# Mutating a minibinder against a DUF6291 protein

The target is a DUF6291 domain-containing protein from Bacillota.

Target sequence: MNRKKSFILYHDYRQHLELLSDEEKGKLLMALFEYSEDGVIPDFDGMLKMAFSFIKAQIDRDAAKYAAVCEKNRENIQRRWKKEDAEA

Starting minibinder: SHLYEYLVTMESKDGKLSHQFLVRHSDPKAAELLAAMVRSTAERAGEADLSDEEFDDFAADMQAIVDEFMEN

The two are predicted to dock like this:
Amino acid sequence: MNRKKSFILYHDYRQHLELLSDEEKGKLLMALFEYSEDGVIPDFDGMLKMAFSFIKAQIDRDAAKYAAVCEKNRENIQRRWKKEDAEA
Amino acid sequence: SHLYEYLVTMESKDGKLSHQFLVRHSDPKAAELLAAMVRSTAERAGEADLSDEEFDDFAADMQAIVDEFMEN
Repeated sequence: MNRKKSFILYHDYRQHLELLSDEEKGKLLMALFEYSEDGVIPDFDGMLKMAFSFIKAQIDRDAAKYAAVCEKNRENIQRRWKKEDAEA
Repeated sequence: SHLYEYLVTMESKDGKLSHQFLVRHSDPKAAELLAAMVRSTAERAGEADLSDEEFDDFAADMQAIVDEFMEN
């Protein structure tokens, strides 16, 4: 099921990530893909774990909003079909 | 031995709800990162049109993250 085809990286993260080494930035980016796609939680600590934790929370919030919109759209479509059938 | 402290406030878009985060850490760079991430996230949440429940849930999630890293 390919409900999540992307996640958002906000521009305000850029200045925060400058506190991380280039190696840490690379590990973070790949971990965010693996989390968003497969739910994999990395074994991070320190500042890397801090950055991951906040970005993960935003990914989860954005995914929850998307899921809620999809459920509402499905309900509206089903309600419309039932109404049309009943009136036919 | 020295603790670096930051106080960050998150407010809902209409200003009716607020939540304050205390960031405290002995490493100044870690304190800076934690406070900065909280501040940016709080500002974005304040610009969103969150329901009261969504605001409280997100504040609780952010508080849990802060508590994991904060030193007492």

Every structure and outcome here is computed, not measured in the lab.

1. Here's what M37→I, R44→L and F58→Y do to the starting binder: they sharply lower its predicted affinity. I37 leaves the target's Y13 and picks up M50 and A51. L44 still touches target Y10, but it loses arginine's salt bridge to D12 and hydrogen bond to Q58, while binder E43 ends up near the similarly negative D12. Y58 adds its own hydrogen bond to target Q58. The lost charge pairing is a plausible cost, though no mutation is isolated. The starting design remains the reference, the best so far.

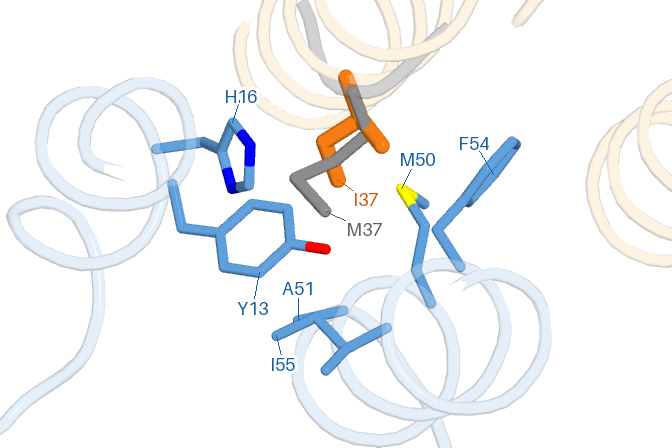
Binder M37→I near target Y13, H16, M50, A51 and F54, with the old side chain gray, the new one orange and target residues blue. These views use one predicted model apiece and draw its polar contacts as dashes; the text counts only contacts that most of the models share.

2. So here's the deal with the V38→E, R44→L and F69→H candidate: it is predicted to bind far worse than the reference. E38 puts a charge against the target's hydrophobic F54, while H69 keeps phenylalanine's contacts with target K49 and M50. L44 again gives up the salt bridge to target D12, and binder E43 again sits near that acid. Either charge problem could contribute, and all three mutations are dropped.

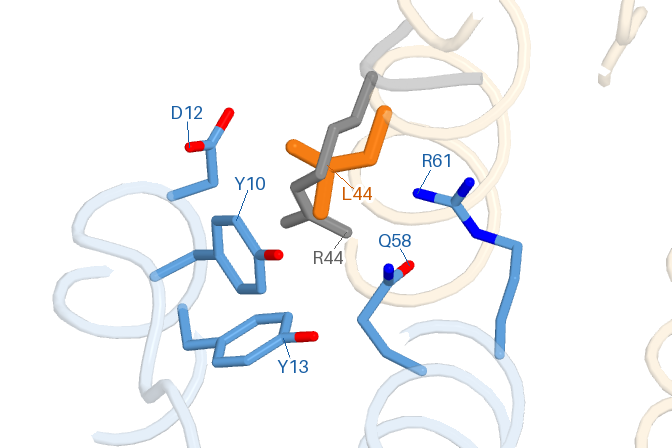
Binder R44→L with target Y10, D12, Y13, Q58 and R61.

3. The V38→F candidate binds far worse than the reference in the prediction. Position 38, on the binder's first helix, rests against target F54 before and after, and binder M62 now reaches F54 too. The contacts alone don't explain the drop, but the larger ring may crowd this spot. Valine stays.

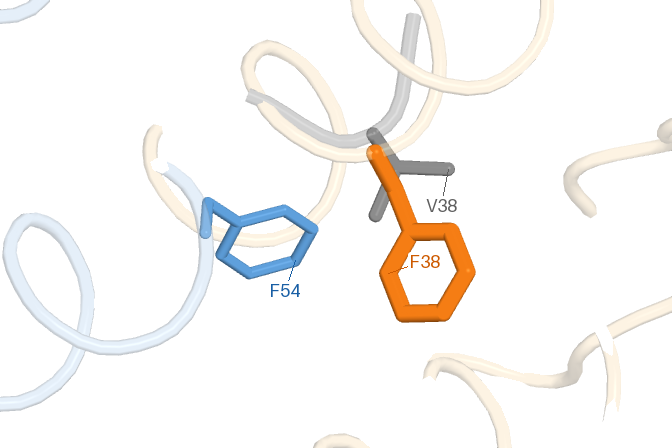
Binder V38→F beside target F54.

4. Here's what F58→V does to this binder: it raises the predicted affinity. On the second helix, valine keeps the contact with target R61. Binder D61 now meets target A57 and binder M62 meets target F54, although binder S40 stops packing against target H16. A smaller side chain may let this helix settle more comfortably. This candidate becomes the reference.

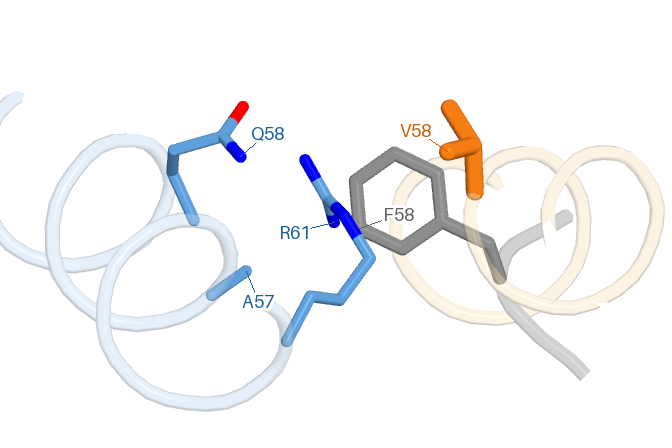
Binder F58→V with target A57, Q58 and R61.

5. So here's the deal with S40→N: the candidate is expected to bind worse. Like serine, asparagine touches target D12 from the first helix and hydrogen bonds to target H16, and it also presses against that histidine. No contact is lost, so the cause is unclear, though space may be tight. The reference keeps S40.

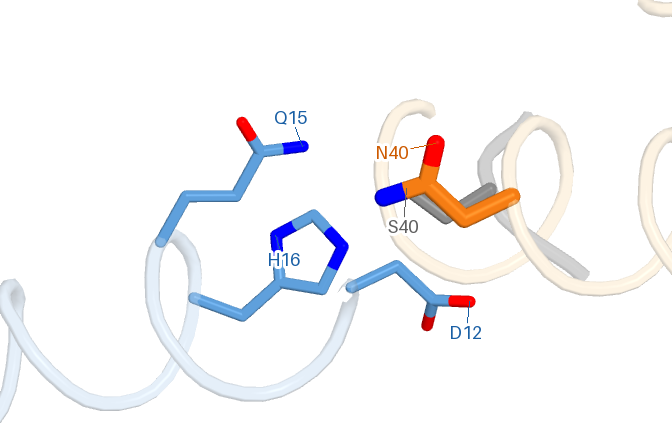
Binder S40→N with target D12, Q15 and H16.

6. The candidate with A36→H, V58→E and I65→M has weaker predicted binding. Where alanine only grazes target H16, H36 lies against it and makes a backbone hydrogen bond. E58 gains a salt bridge to target R61, but binder D61 loses its own bridge to that arginine, along with its contact with target A57. M65 still covers target S53 and F54. The effects can't be separated, and the reference stands.

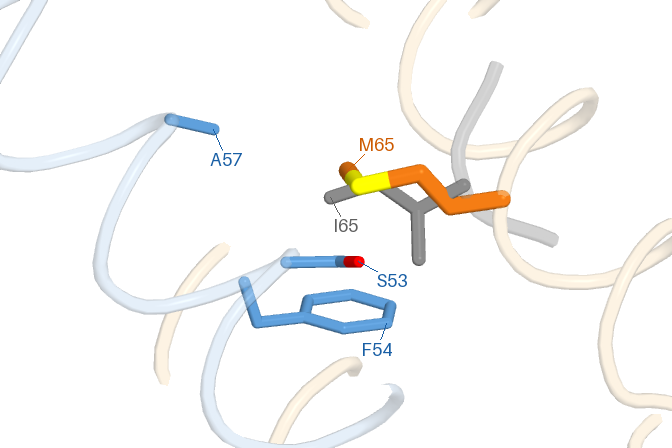
Binder I65→M with target S53, F54 and A57.

7. Here's what A36→F, V38→M and S40→K do together: they lower the modelled affinity. F36 gains packing and a backbone hydrogen bond with target H16. K40 touches target D12 and H16 but lacks serine's hydrogen bond. M38 stays on target F54, while binder M62 leaves it. All three mutations add bulk to the first helix, which may be more than this surface accommodates. None is kept.

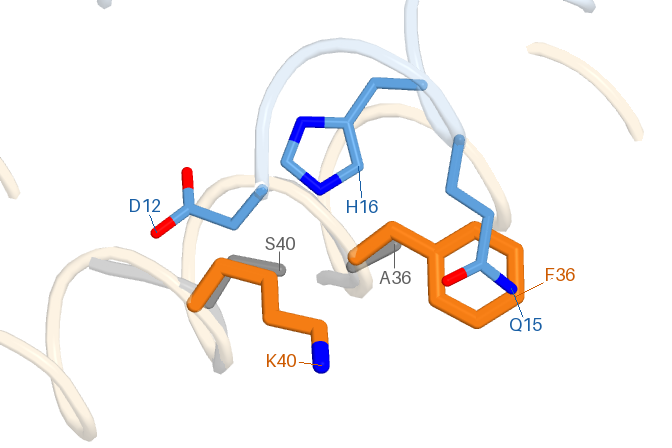
Binder S40→K and A36→F with target D12, Q15 and H16.

8. So here's the deal with the L33→A candidate: it is predicted to bind better. Leucine reaches from the first helix to target H16, L19, M47 and M50, whereas alanine touches only M47. Nothing new forms elsewhere, so the contacts don't account for the gain. The new reference carries F58→V and L33→A.

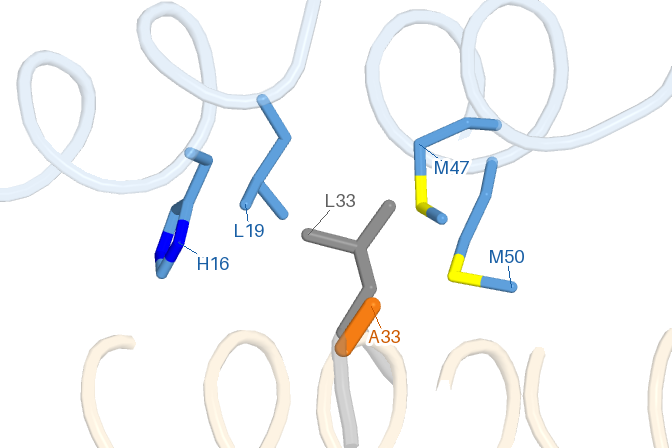
Binder L33→A with target H16, L19, M47 and M50.

9. The A33→L, V38→A and M70→S candidate is predicted to bind better still. Restored L33 regains target H16, L19 and M50. Nearby, binder K29 meets target M47, binder E32 meets target L19, and binder A36 makes a backbone hydrogen bond to target H16. Binder R44 loses its hydrogen bond to target Q58 but also clears the positive target R61. A38 still touches target F54, and loop position 70 has no lasting target contact either way. Relief of crowding at 38 would fit candidate 3, but V38→A is never tested alone. This becomes the reference.

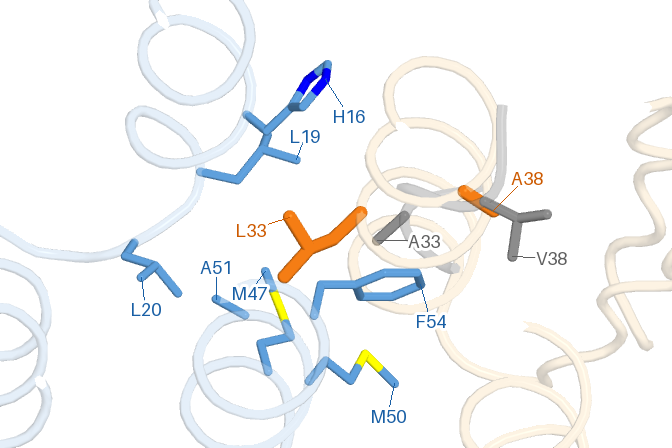
Binder A33→L and V38→A with target H16, L19, M47, M50 and F54.

10. Here's what D57→A does to this binder: it leaves the predicted affinity about the same. Neither side chain at this second-helix position consistently reaches the target, which probably explains why removing the charge matters so little. The reference keeps aspartate.

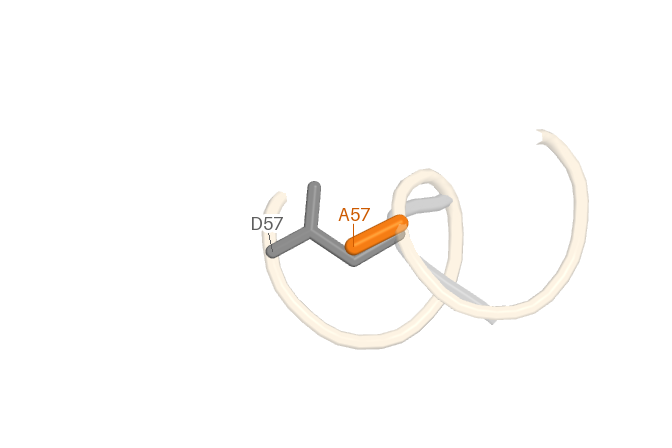
Binder D57→A, with no target residue near enough to draw.

11. So here's the deal with I65→V: computed binding gets weaker. Valine still sits on target S53 and F54, and binder D61, M62 and F69 even gain packing contacts. Being one carbon shorter, it may fill the space less well than isoleucine, though the contacts don't establish that. I65 stays.

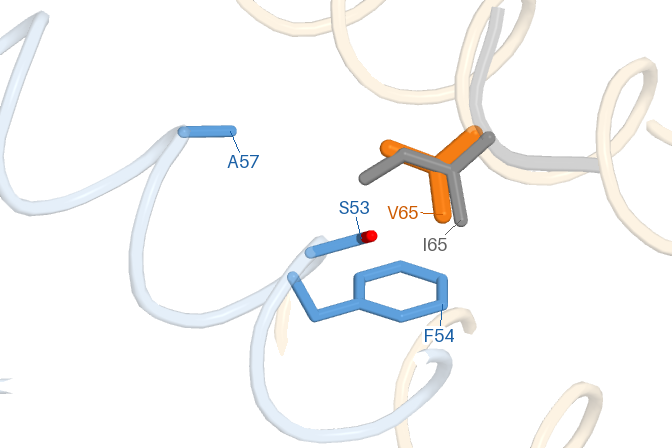
Binder I65→V with target S53, F54 and A57.

12. The L33→I candidate is predicted to bind about as well as the reference. Isoleucine keeps target L19 and M47 but lets go of H16 and M50, and binder K29, E32 and A36 lose contacts too. Meanwhile binder M37 picks up target M50, binder S40 leans on target H16, and binder R44 regains its hydrogen bond to target Q58. These shifts may cancel out. Leucine is retained.

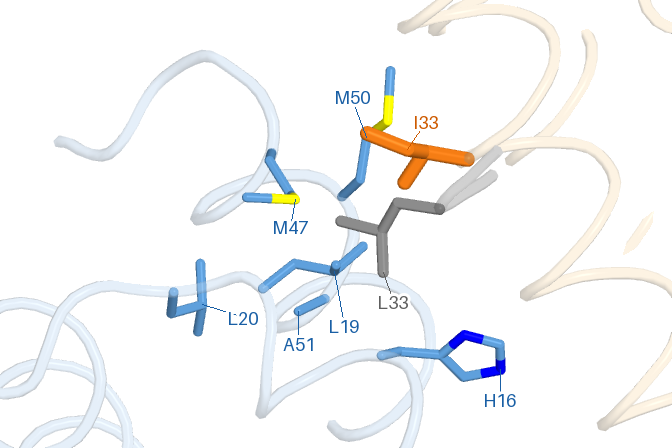
Binder L33→I with target H16, L19, M47 and M50.

13. Here's what E68→Y does: it keeps the modelled affinity roughly unchanged. Late in the second helix, glutamate's salt bridge with target K49 gives way to a hydrogen bond and packing against the same lysine. Lysine offers both a charged tip and a greasy stem, so either partner may suit it. The reference keeps E68.

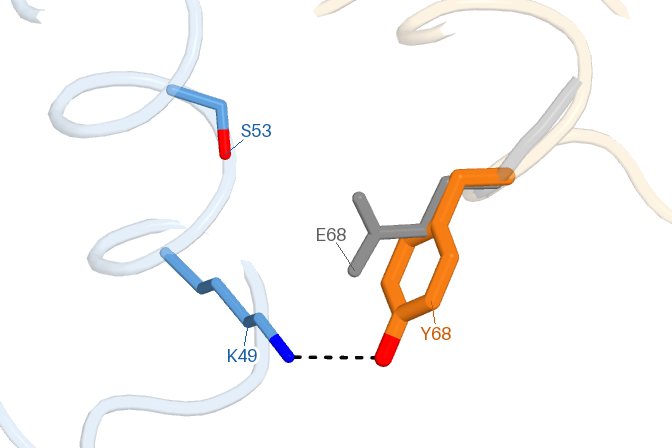
Binder E68→Y with target K49 and S53.

14. So here's the deal with the E54→D candidate: its expected binding is about the same. The shorter acid still forms a salt bridge from the second helix to target K65, suggesting some freedom in side-chain length. The mutation is not carried forward.

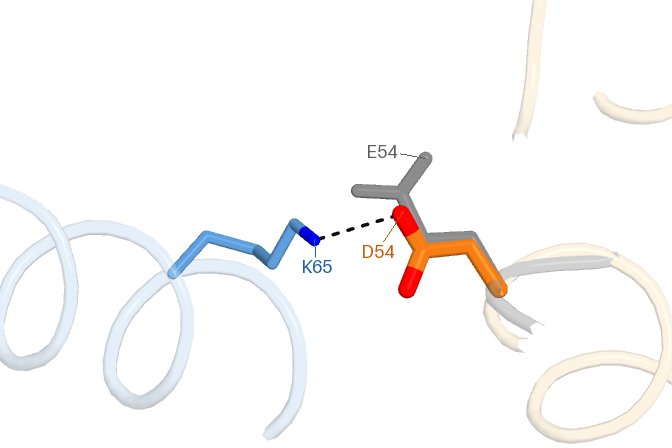
Binder E54→D beside target K65.

15. The E32→K candidate binds about as well as the reference in the prediction. Both side chains lie against target L19 from the first helix. That contact probably uses their carbon stems, which would explain why reversing the charge is tolerated. E32 stays.

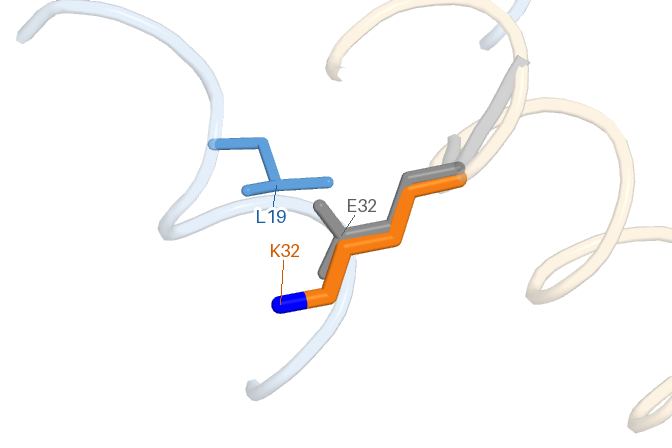
Binder E32→K beside target L19.

16. Here's what D61→E does to this binder: it leaves the computed affinity about where it is. The longer acid keeps the salt bridge to target R61 but no longer touches target A57, and binder M37 slips off target A51. Those losses appear to cost little, and the reference is unchanged.

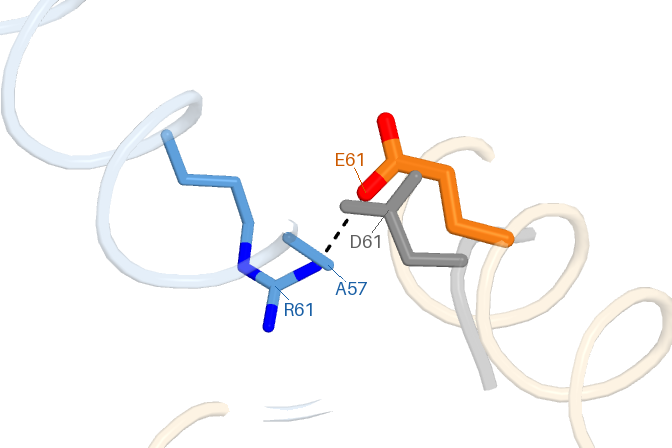
Binder D61→E with target A57 and R61.

The best design overall is candidate 9, which differs from the start by V38→A, F58→V and M70→S. It is predicted to bind far better than the start, and its interface is modelled with confidence.

Final sequence: SHLYEYLVTMESKDGKLSHQFLVRHSDPKAAELLAAMARSTAERAGEADLSDEEFDDVAADMQAIVDEFSEN

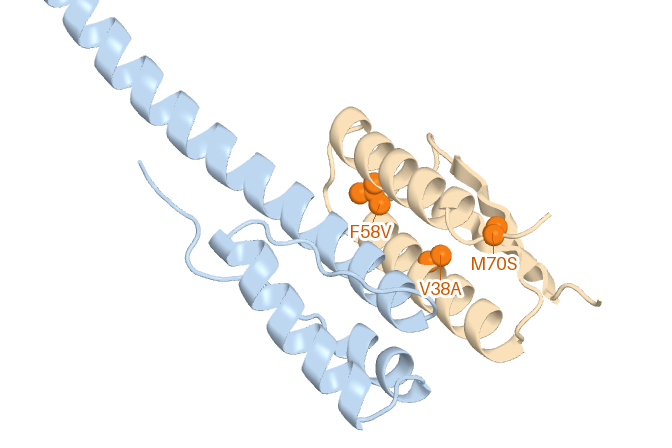
The final complex, with the target pale blue, the binder pale orange and the side chains that differ from the start as orange spheres.

So what does this target want from a binder? The predictions favor two helices that cover its hydrophobic patch around M47, M50 and F54. Binder L33, L34, M37 and A38 supply one side of that cover, with I65 and the loop residue F69 on the other. Isoleucine does better than valine at 65. Position 33 is more forgiving: isoleucine matches leucine, and alanine beats it in an earlier background.

Around the patch, the favored design pairs binder R44 with target D12 and hydrogen bonds binder S40 to target H16. Acids at binder 54, 61 and 68 meet target K65, R61 and K49, respectively. Either acid serves at 54 and 61, tyrosine can stand in at 68, and positions 32 and 57 tolerate the charge changes tried.

The predictions also favor modest side chains at binder 38, 40 and 58, where the best design has alanine, serine and valine. They argue directly against phenylalanine at 38 or 58 and asparagine at 40. Replacing R44 with leucine or putting an acid against target F54 also looks unfavorable, although that evidence comes only from combined mutations.